Biochemist: The target is a bacterial DUF1653 domain-containing protein.

Target sequence: MVHREMSTIKPGIYKHYKNKNYKVLCEATHSESGETVVVYQCLYGDNSIWVRPKEMFLELVAVDGIKIPRFAYVSAVDEK

Starting nanobody sequence: DVQLVESGGGLVQAGGSLRLSCAASGFTYDSYYDYWGRQAPGKGREWVSGIDSVGGNTAYASSVKGRFTISRDNAKNTLYLQMNNLKPEDTALYYCARIDYGENSTPIRYWGQGTQVTVSS

A model of the two together, with the target as the first chain:
Amino acid sequence: MVHREMSTIKPGIYKHYKNKNYKVLCEATHSESGETVVVYQCLYGDNSIWVRPKEMFLELVAVDGIKIPRFAYVSAVDEK
Amino acid sequence: DVQLVESGGGLVQAGGSLRLSCAASGFTYDSYYDYWGRQAPGKGREWVSGIDSVGGNTAYASSVKGRFTISRDNAKNTLYLQMNNLKPEDTALYYCARIDYGENSTPIRYWGQGTQVTVSS
């Protein structure tokens, strides 16, 4: 058996369902819980860096009666 | 230009199966989210199932989970919905849709004309 539902997250620019953009930098392992987290940076405001469990980063959310990605991949970084 | 074309609908007895296809053409970007919706007579549109472009993360409405399976063949640019153990309440116009996250700052939503599924008891 292979659990193929969660490959390594693709680094790049992602769009949050509220239409804000984020830069996904990498995955990391939370040292206490062992969970895989996604490390990402706001591309607005103070450009702070955040983490979120990978499963929650990739989940679908309900918006206006449909479920859409919380974060959708848009492009690679530094594409002209 | 861009097009989404559904096929595979029809009349089926309760308990039966159908496989819907949605052929996508004219799209230039590989950053998108595909989903199936349906609309029964006299009811609003219902989201049925969705799948992302990169890993096959899938989700299902509770009413179809365990009976329907969404999949995509990226080489053929075709979205599928395998529907098993069909019930009369699954009767609806089924449509596929794509949210295209390409280079535009605002995602663009596309959808097809739909294919009718009728489940008789």
């Amino acid at each position: 058996m292979v659990h193929r539902e969660m490959s390594t997250i693709k680094p790049g620019i992602y769009k949050h369902y509220k239409n804000k953009n984020y830069k996904v930098l990498c995955e990391a392992t939370h040292s206490e819980s062992g969970e895989t987290v996604v490390v990402y940076q706001c591309l607005y405001g103070d450009n702070s860096i955040w983490v979120r469990p990978k499963e929650m980063f990739l989940e679908l959310v309900a918006v206006d009666g449909i479920k859409i990605p919380r974060f959708a991949y848009v492009s690679a970084v530094d594409e002209k | 230009d861009v097009q989404l074309v559904e096929s595979g609908g029809g009349l089926v007895q309760a308990g039966g199966s159908l496989r819907l296809s949605c052929a996508a053409s004219g799209f230039t970007y590989d950053s998108y989210y595909d989903y199936w919706g349906r609309q029964a007579p006299g009811k609003g549109r219902e989201w049925v199932s969705g799948i992302d472009s990169v890993g096959g993360n899938t989700a299902y409405a509770s009413s179809v989970k365990g009976r329907f399976t969404i999949s995509r063949d990226n080489a053929k640019n075709t979205l599928y919905l395998q529907m098993n153990n069909l019930k009369p309440e699954d009767t609806a116009l089924y449509y596929c849709a794509r949210i295209d996250y390409g280079e535009n700052s605002t995602p663009i939503r596309y959808w097809g004309q739909g294919t009718q599924v009728t489940v008789s008891s």

Structural biologist: All structures and binding effects here are computed, and would need experiments to confirm them.

Biochemist: Numbering sequentially along each chain, the first trial is I99→T in the binder's CDR3. What happens?

Structural biologist: Computed binding goes down. I99 rests against the target's I68, and with threonine no reliable binding arrangement emerges. A shorter, more polar side chain probably covers that hydrophobic partner poorly.

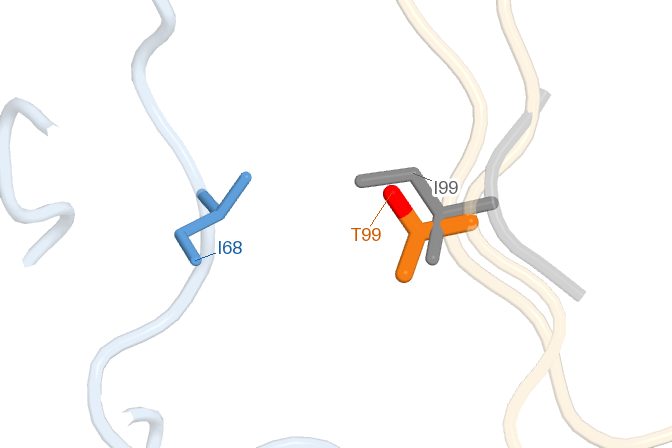
I99→T beside target I68, with the old side chain gray, the new one orange and target residues blue. Dashes in these pictures mark polar contacts in a single prediction; a bond that most other predictions lack is treated as absent in the text.

Biochemist: And a larger residue there, I99→Y?

Structural biologist: That is also predicted to diminish binding. The complex becomes uncertain, so I cannot say what tyrosine touches. Together, the two trials suggest that target I68 suits an aliphatic partner of about isoleucine's size.

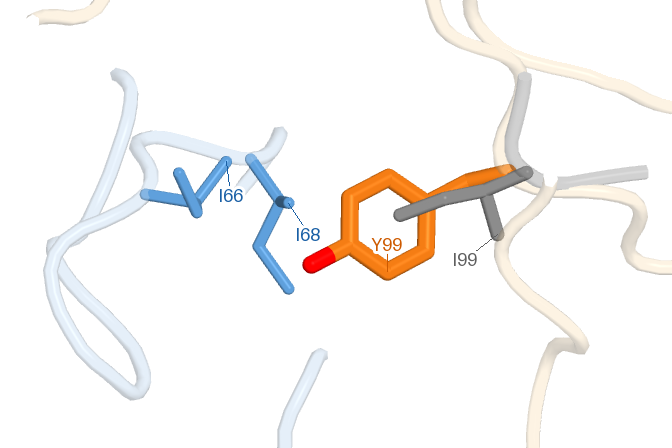
I99→Y with target residues I66 and I68.

Biochemist: What about Y101→R, further along CDR3?

Structural biologist: Predicted affinity decreases sharply. Y101 lies against target A72, whereas the arginine variant cannot be placed with confidence. A flexible, charged side chain may be a poor substitute for a flat ring over that small nonpolar residue.

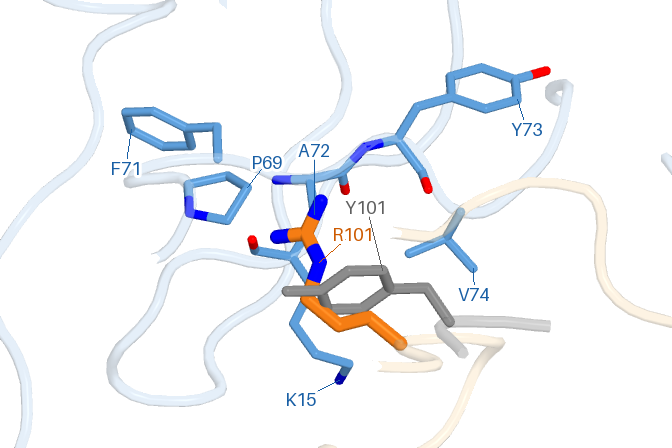
Y101→R laid onto the earlier design's pose, with target K15, P69, F71, A72, Y73 and V74.

Biochemist: How does A59→I in CDR2 fare?

Structural biologist: It is predicted to be very damaging. Alanine's methyl group meets target L60, and the variant has no dependable pose. Although isoleucine is more hydrophobic, I suspect there is no room for its branched bulk.

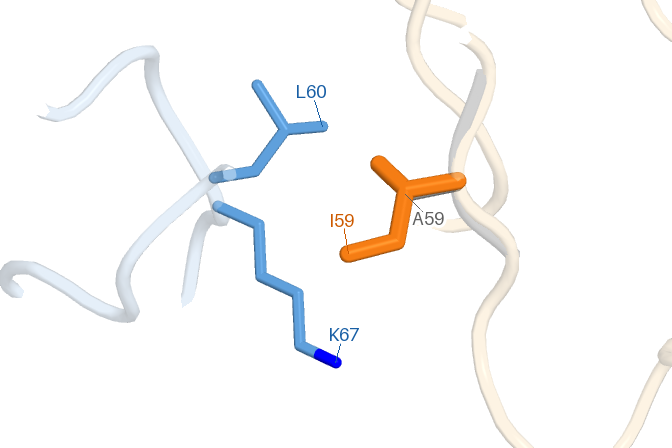
A59→I overlaid on the earlier design's pose, near target L60 and K67.

Biochemist: Back in CDR3, what does S105→Y do?

Structural biologist: Computed binding goes down. S105 hydrogen-bonds through its backbone to target K15. Tyrosine could in principle do the same, so the ring may instead disturb the loop's shape, but the modelled complex is too uncertain to tell.

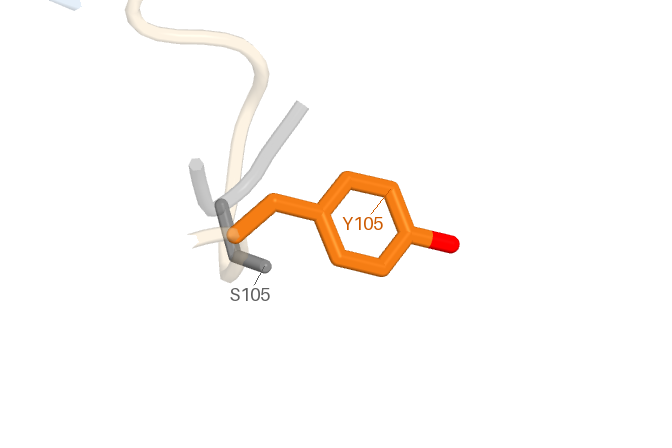
S105→Y, with no target residue close enough to be drawn.

Biochemist: And Y33→E in CDR1?

Structural biologist: That mutation is predicted to diminish binding greatly, so the starting design remains the running best. Y33 hydrogen-bonds to the backbone of target K67 and leans on I68 and P69. Glutamate yields no convincing pose, plausibly because it offers neither the ring nor the hydroxyl donor.

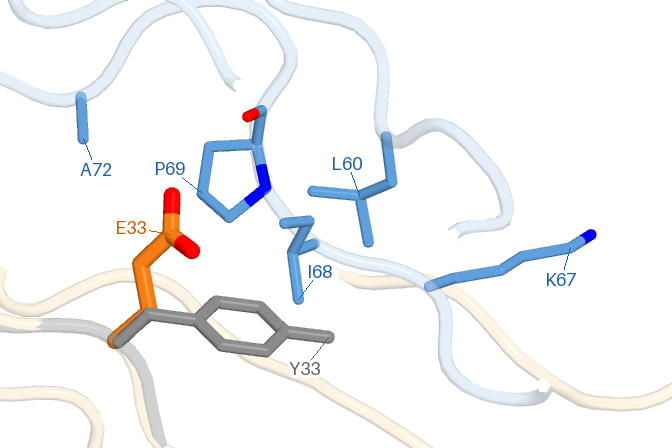
Y33→E laid onto the earlier design's pose, among target L60, K67, I68, P69 and A72.

Biochemist: What comes of E103→I in CDR3?

Structural biologist: Predicted affinity increases, and this becomes the running best. Glutamate has no stable contact, while isoleucine meets target I13 and its backbone hydrogen-bonds to target N21. The binder's G102 backbone and T106 gain hydrogen bonds to target K15 and N19, respectively, and binder S31 switches its bond from the backbone of target V74 to that of Y73. A nonpolar residue here seems to help the whole loop settle.

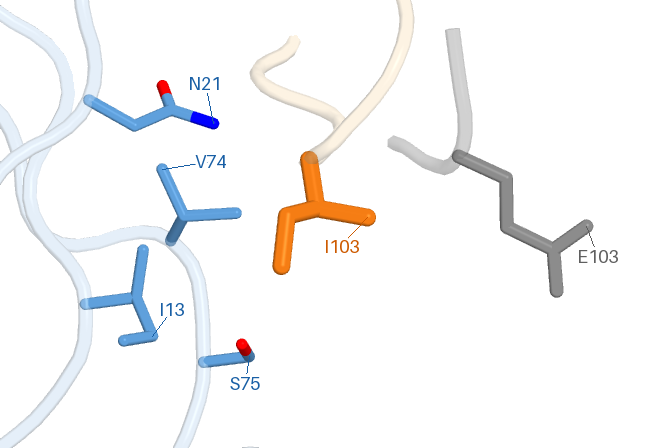
E103→I with the old binder laid onto the new pose, showing target I13, N21, V74 and S75.

Biochemist: With I103 in place, what about Y33→F?

Structural biologist: It is predicted to be damaging. Phenylalanine keeps target P69 and reaches L60, but loses I68 and the hydrogen bond to the K67 backbone. Binder S31 lets go of target Y73 and bonds to V74 again, while binder R109 picks up target I66. Since only the hydroxyl is removed, it probably helps hold the ring in position.

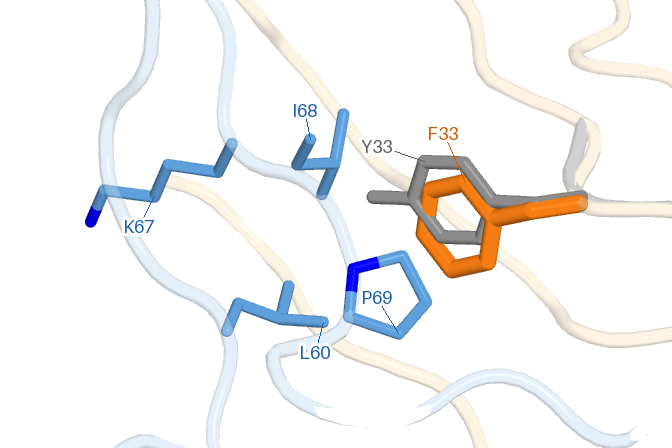
Y33→F beside target L60, K67, I68 and P69.

Biochemist: How does the trial of D52→Q in CDR2 turn out?

Structural biologist: Computed binding goes up, and Q52 is carried forward. Aspartate has no lasting partner, but glutamine reaches target P69. Its extra methylene and neutral amide likely make it a better neighbour for the nonpolar proline ring.

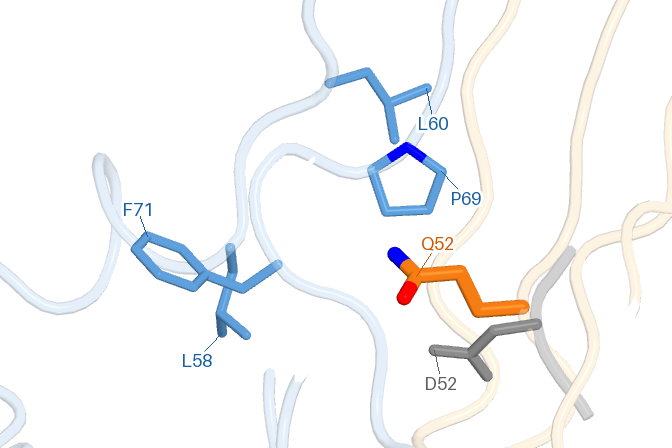
D52→Q with target L58, L60, P69 and F71.

Biochemist: In the same loop, what about G55→L?

Structural biologist: That is predicted to be advantageous, so L55 joins I103 and Q52 in the running best. Glycine makes no consistent contact, whereas leucine nestles against target K10 and Y73. Lysine's hydrocarbon stem and tyrosine's ring both offer nonpolar surface, which leucine presumably covers.

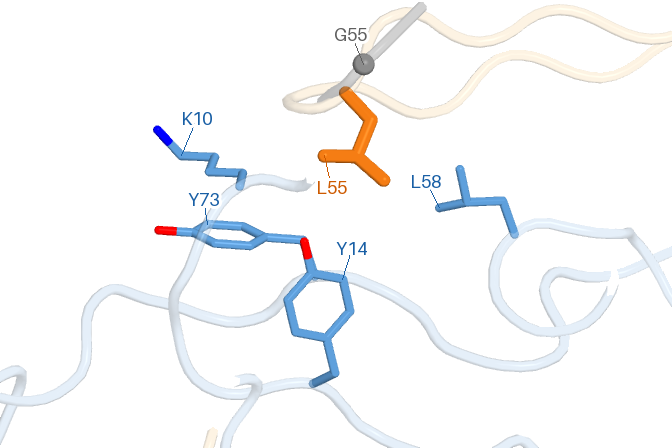
G55→L near target K10, Y14, L58 and Y73.

Biochemist: Returning to CDR1, what does Y33→G do?

Structural biologist: Predicted affinity decreases steeply. Glycine retains none of tyrosine's contacts with target K67, I68 and P69, and the binder shifts. Its W47 loses a hydrogen bond to the target's K67 backbone, and its I99 and I103 part from target I68 and I13. All three substitutions at this position point to Y33 as an anchor.

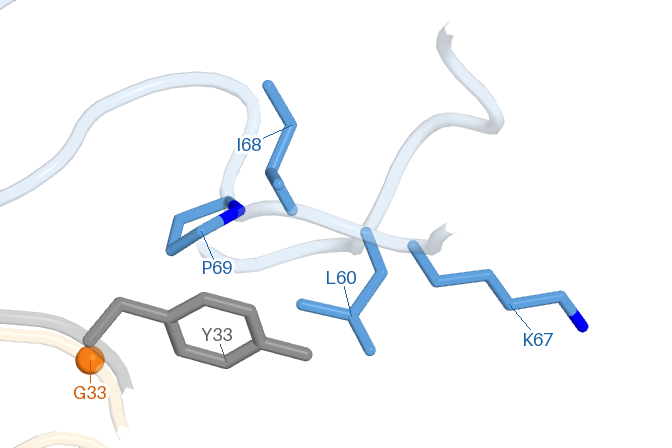
Y33→G alongside target L60, K67, I68 and P69.

Biochemist: And changing binder position 52 again, with Q52→Y?

Structural biologist: Computed binding goes down a long way. Tyrosine keeps target P69, adds A72 and hydrogen-bonds to the Y73 backbone, while binder L55 and N57 gain contacts with target L58. However, binder S31 loses target V74, and the framework's W47 loses both target L60 and its bond to the K67 backbone. The larger ring may win local contacts at the expense of more valuable ones.

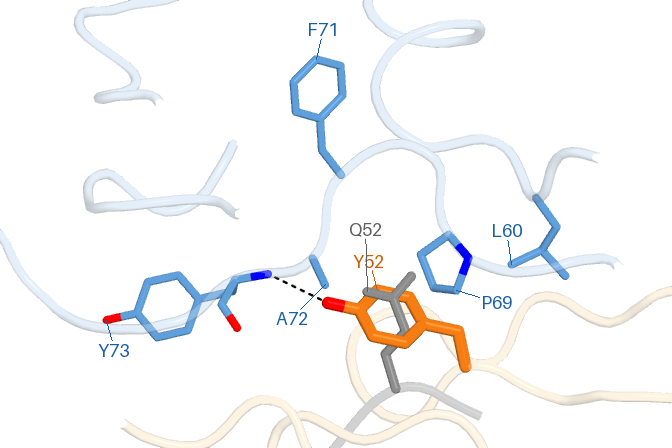
Q52→Y among target L60, P69, F71, A72 and Y73.

Biochemist: What is the result for V54→Y, also in CDR2?

Structural biologist: The mutation is predicted to diminish binding. Valine and tyrosine both touch target K10 and Y73, but the neighbouring binder L55 loses its hold on Y73. The ring adds no partner and may crowd the leucine aside.

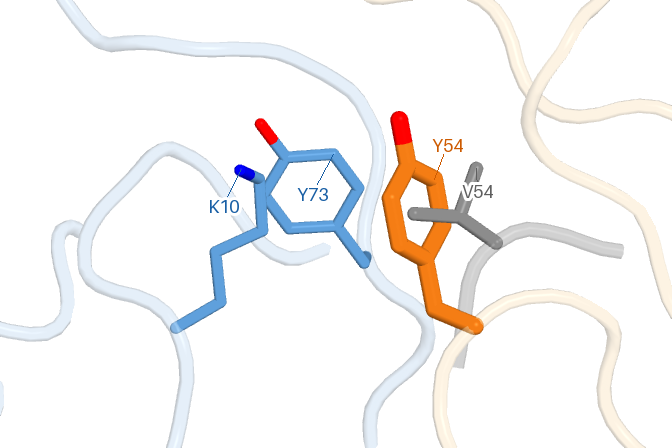
V54→Y with target K10 and Y73.

Biochemist: How about N57→L, a little further along?

Structural biologist: It is predicted to boost binding and enters the running best. Asparagine has no persistent contact, while leucine settles against target L58, with no other contacts changing. Pairing two leucines probably shields nonpolar surface that a polar amide serves poorly.

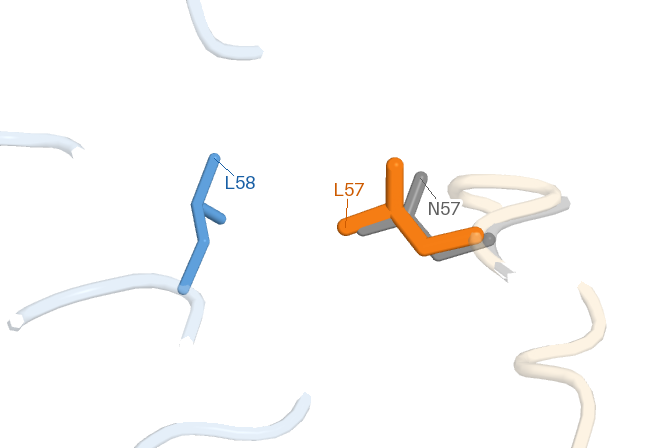
N57→L beside target L58.

Biochemist: What happens with P107→Q in CDR3?

Structural biologist: It is predicted to be tolerated, with computed binding essentially unchanged, and the running best keeps proline. Both residues touch target K15. Glutamine also contacts target Y17, hydrogen-bonds to the backbones of H16 and Y17, and bonds through its own backbone to N19. Meanwhile, binder T106 trades its hydrogen bond with N19 for simple packing. The new bonds may only repay that loss and the cost of taking polar groups out of water.

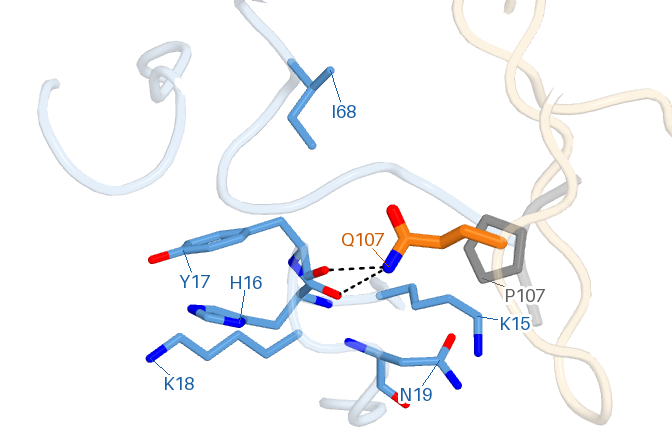
P107→Q with target K15, H16, Y17, K18, N19 and I68.

Biochemist: And S31→M in CDR1?

Structural biologist: Predicted affinity decreases. Methionine still lies against target Y73 and V74 but lacks serine's hydrogen bond to the Y73 backbone. Binder Y101 gains contact with target V74, and the binder's I103 backbone bonds to target K15, yet these apparently do not make up for losing the small hydroxyl side chain.

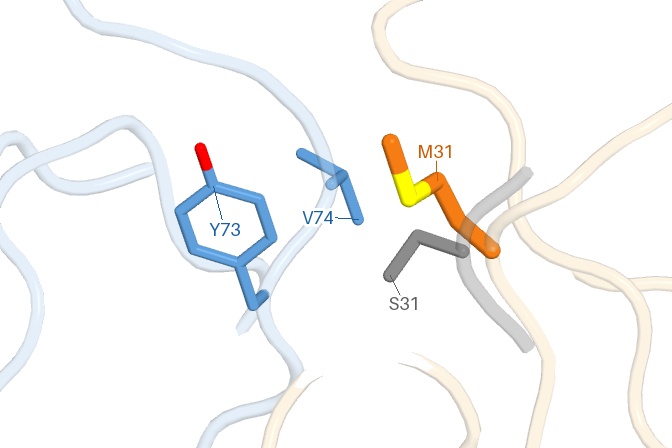
S31→M next to target Y73 and V74.

Biochemist: Which design ranks highest overall?

Structural biologist: The one carrying D52→Q, G55→L, N57→L and E103→I. Its predicted binding is far better than the starting design's, and its interface is modelled with confidence.

Final sequence: DVQLVESGGGLVQAGGSLRLSCAASGFTYDSYYDYWGRQAPGKGREWVSGIQSVLGLTAYASSVKGRFTISRDNAKNTLYLQMNNLKPEDTALYYCARIDYGINSTPIRYWGQGTQVTVSS

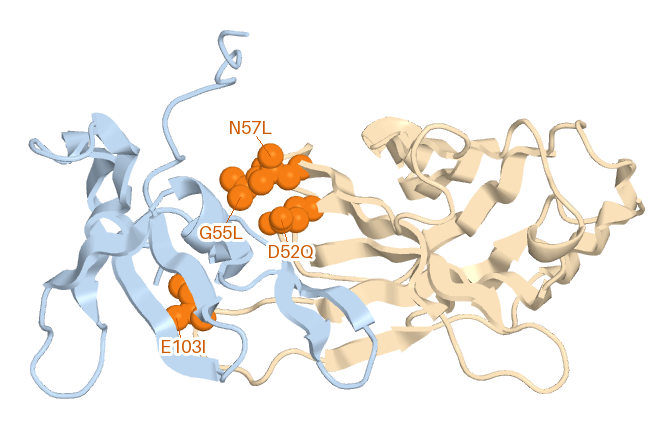
The whole final complex, with the target pale blue, the binder pale orange and the side chains that differ from the start as orange spheres.

Biochemist: So what does this target want from a binder?

Structural biologist: The predictions favor close, largely nonpolar packing over target L60, I66, I68 and P69, supplied by binder Y33, Y35, W47, A59 and I99, though Y35 and W47 are not varied here. Binder position 33 does best with both ring and hydroxyl, 59 with a small side chain, and 99 with a medium aliphatic one. Tyrosine suits 101, against target K15 and A72.

Around that core, they favor aliphatic residues on the binder: V54 and L55 against target K10 and Y73, L57 against target L58, and isoleucine at 103. In the final model, I103 keeps its backbone bond to target N21, although its contact with I13 is no longer evident. Neutral glutamine suits 52, serine at 31 bonds to the target's Y73 backbone, and CDR3 adds hydrogen bonds to target K15 and N19.

The predictions argue against charge at binder positions 33 and 101, against tyrosine at 52, 54, 99 and 105, and against extra bulk at 31 and 59. They favor giving unengaged positions a well-fitting side chain while leaving the existing anchors seated.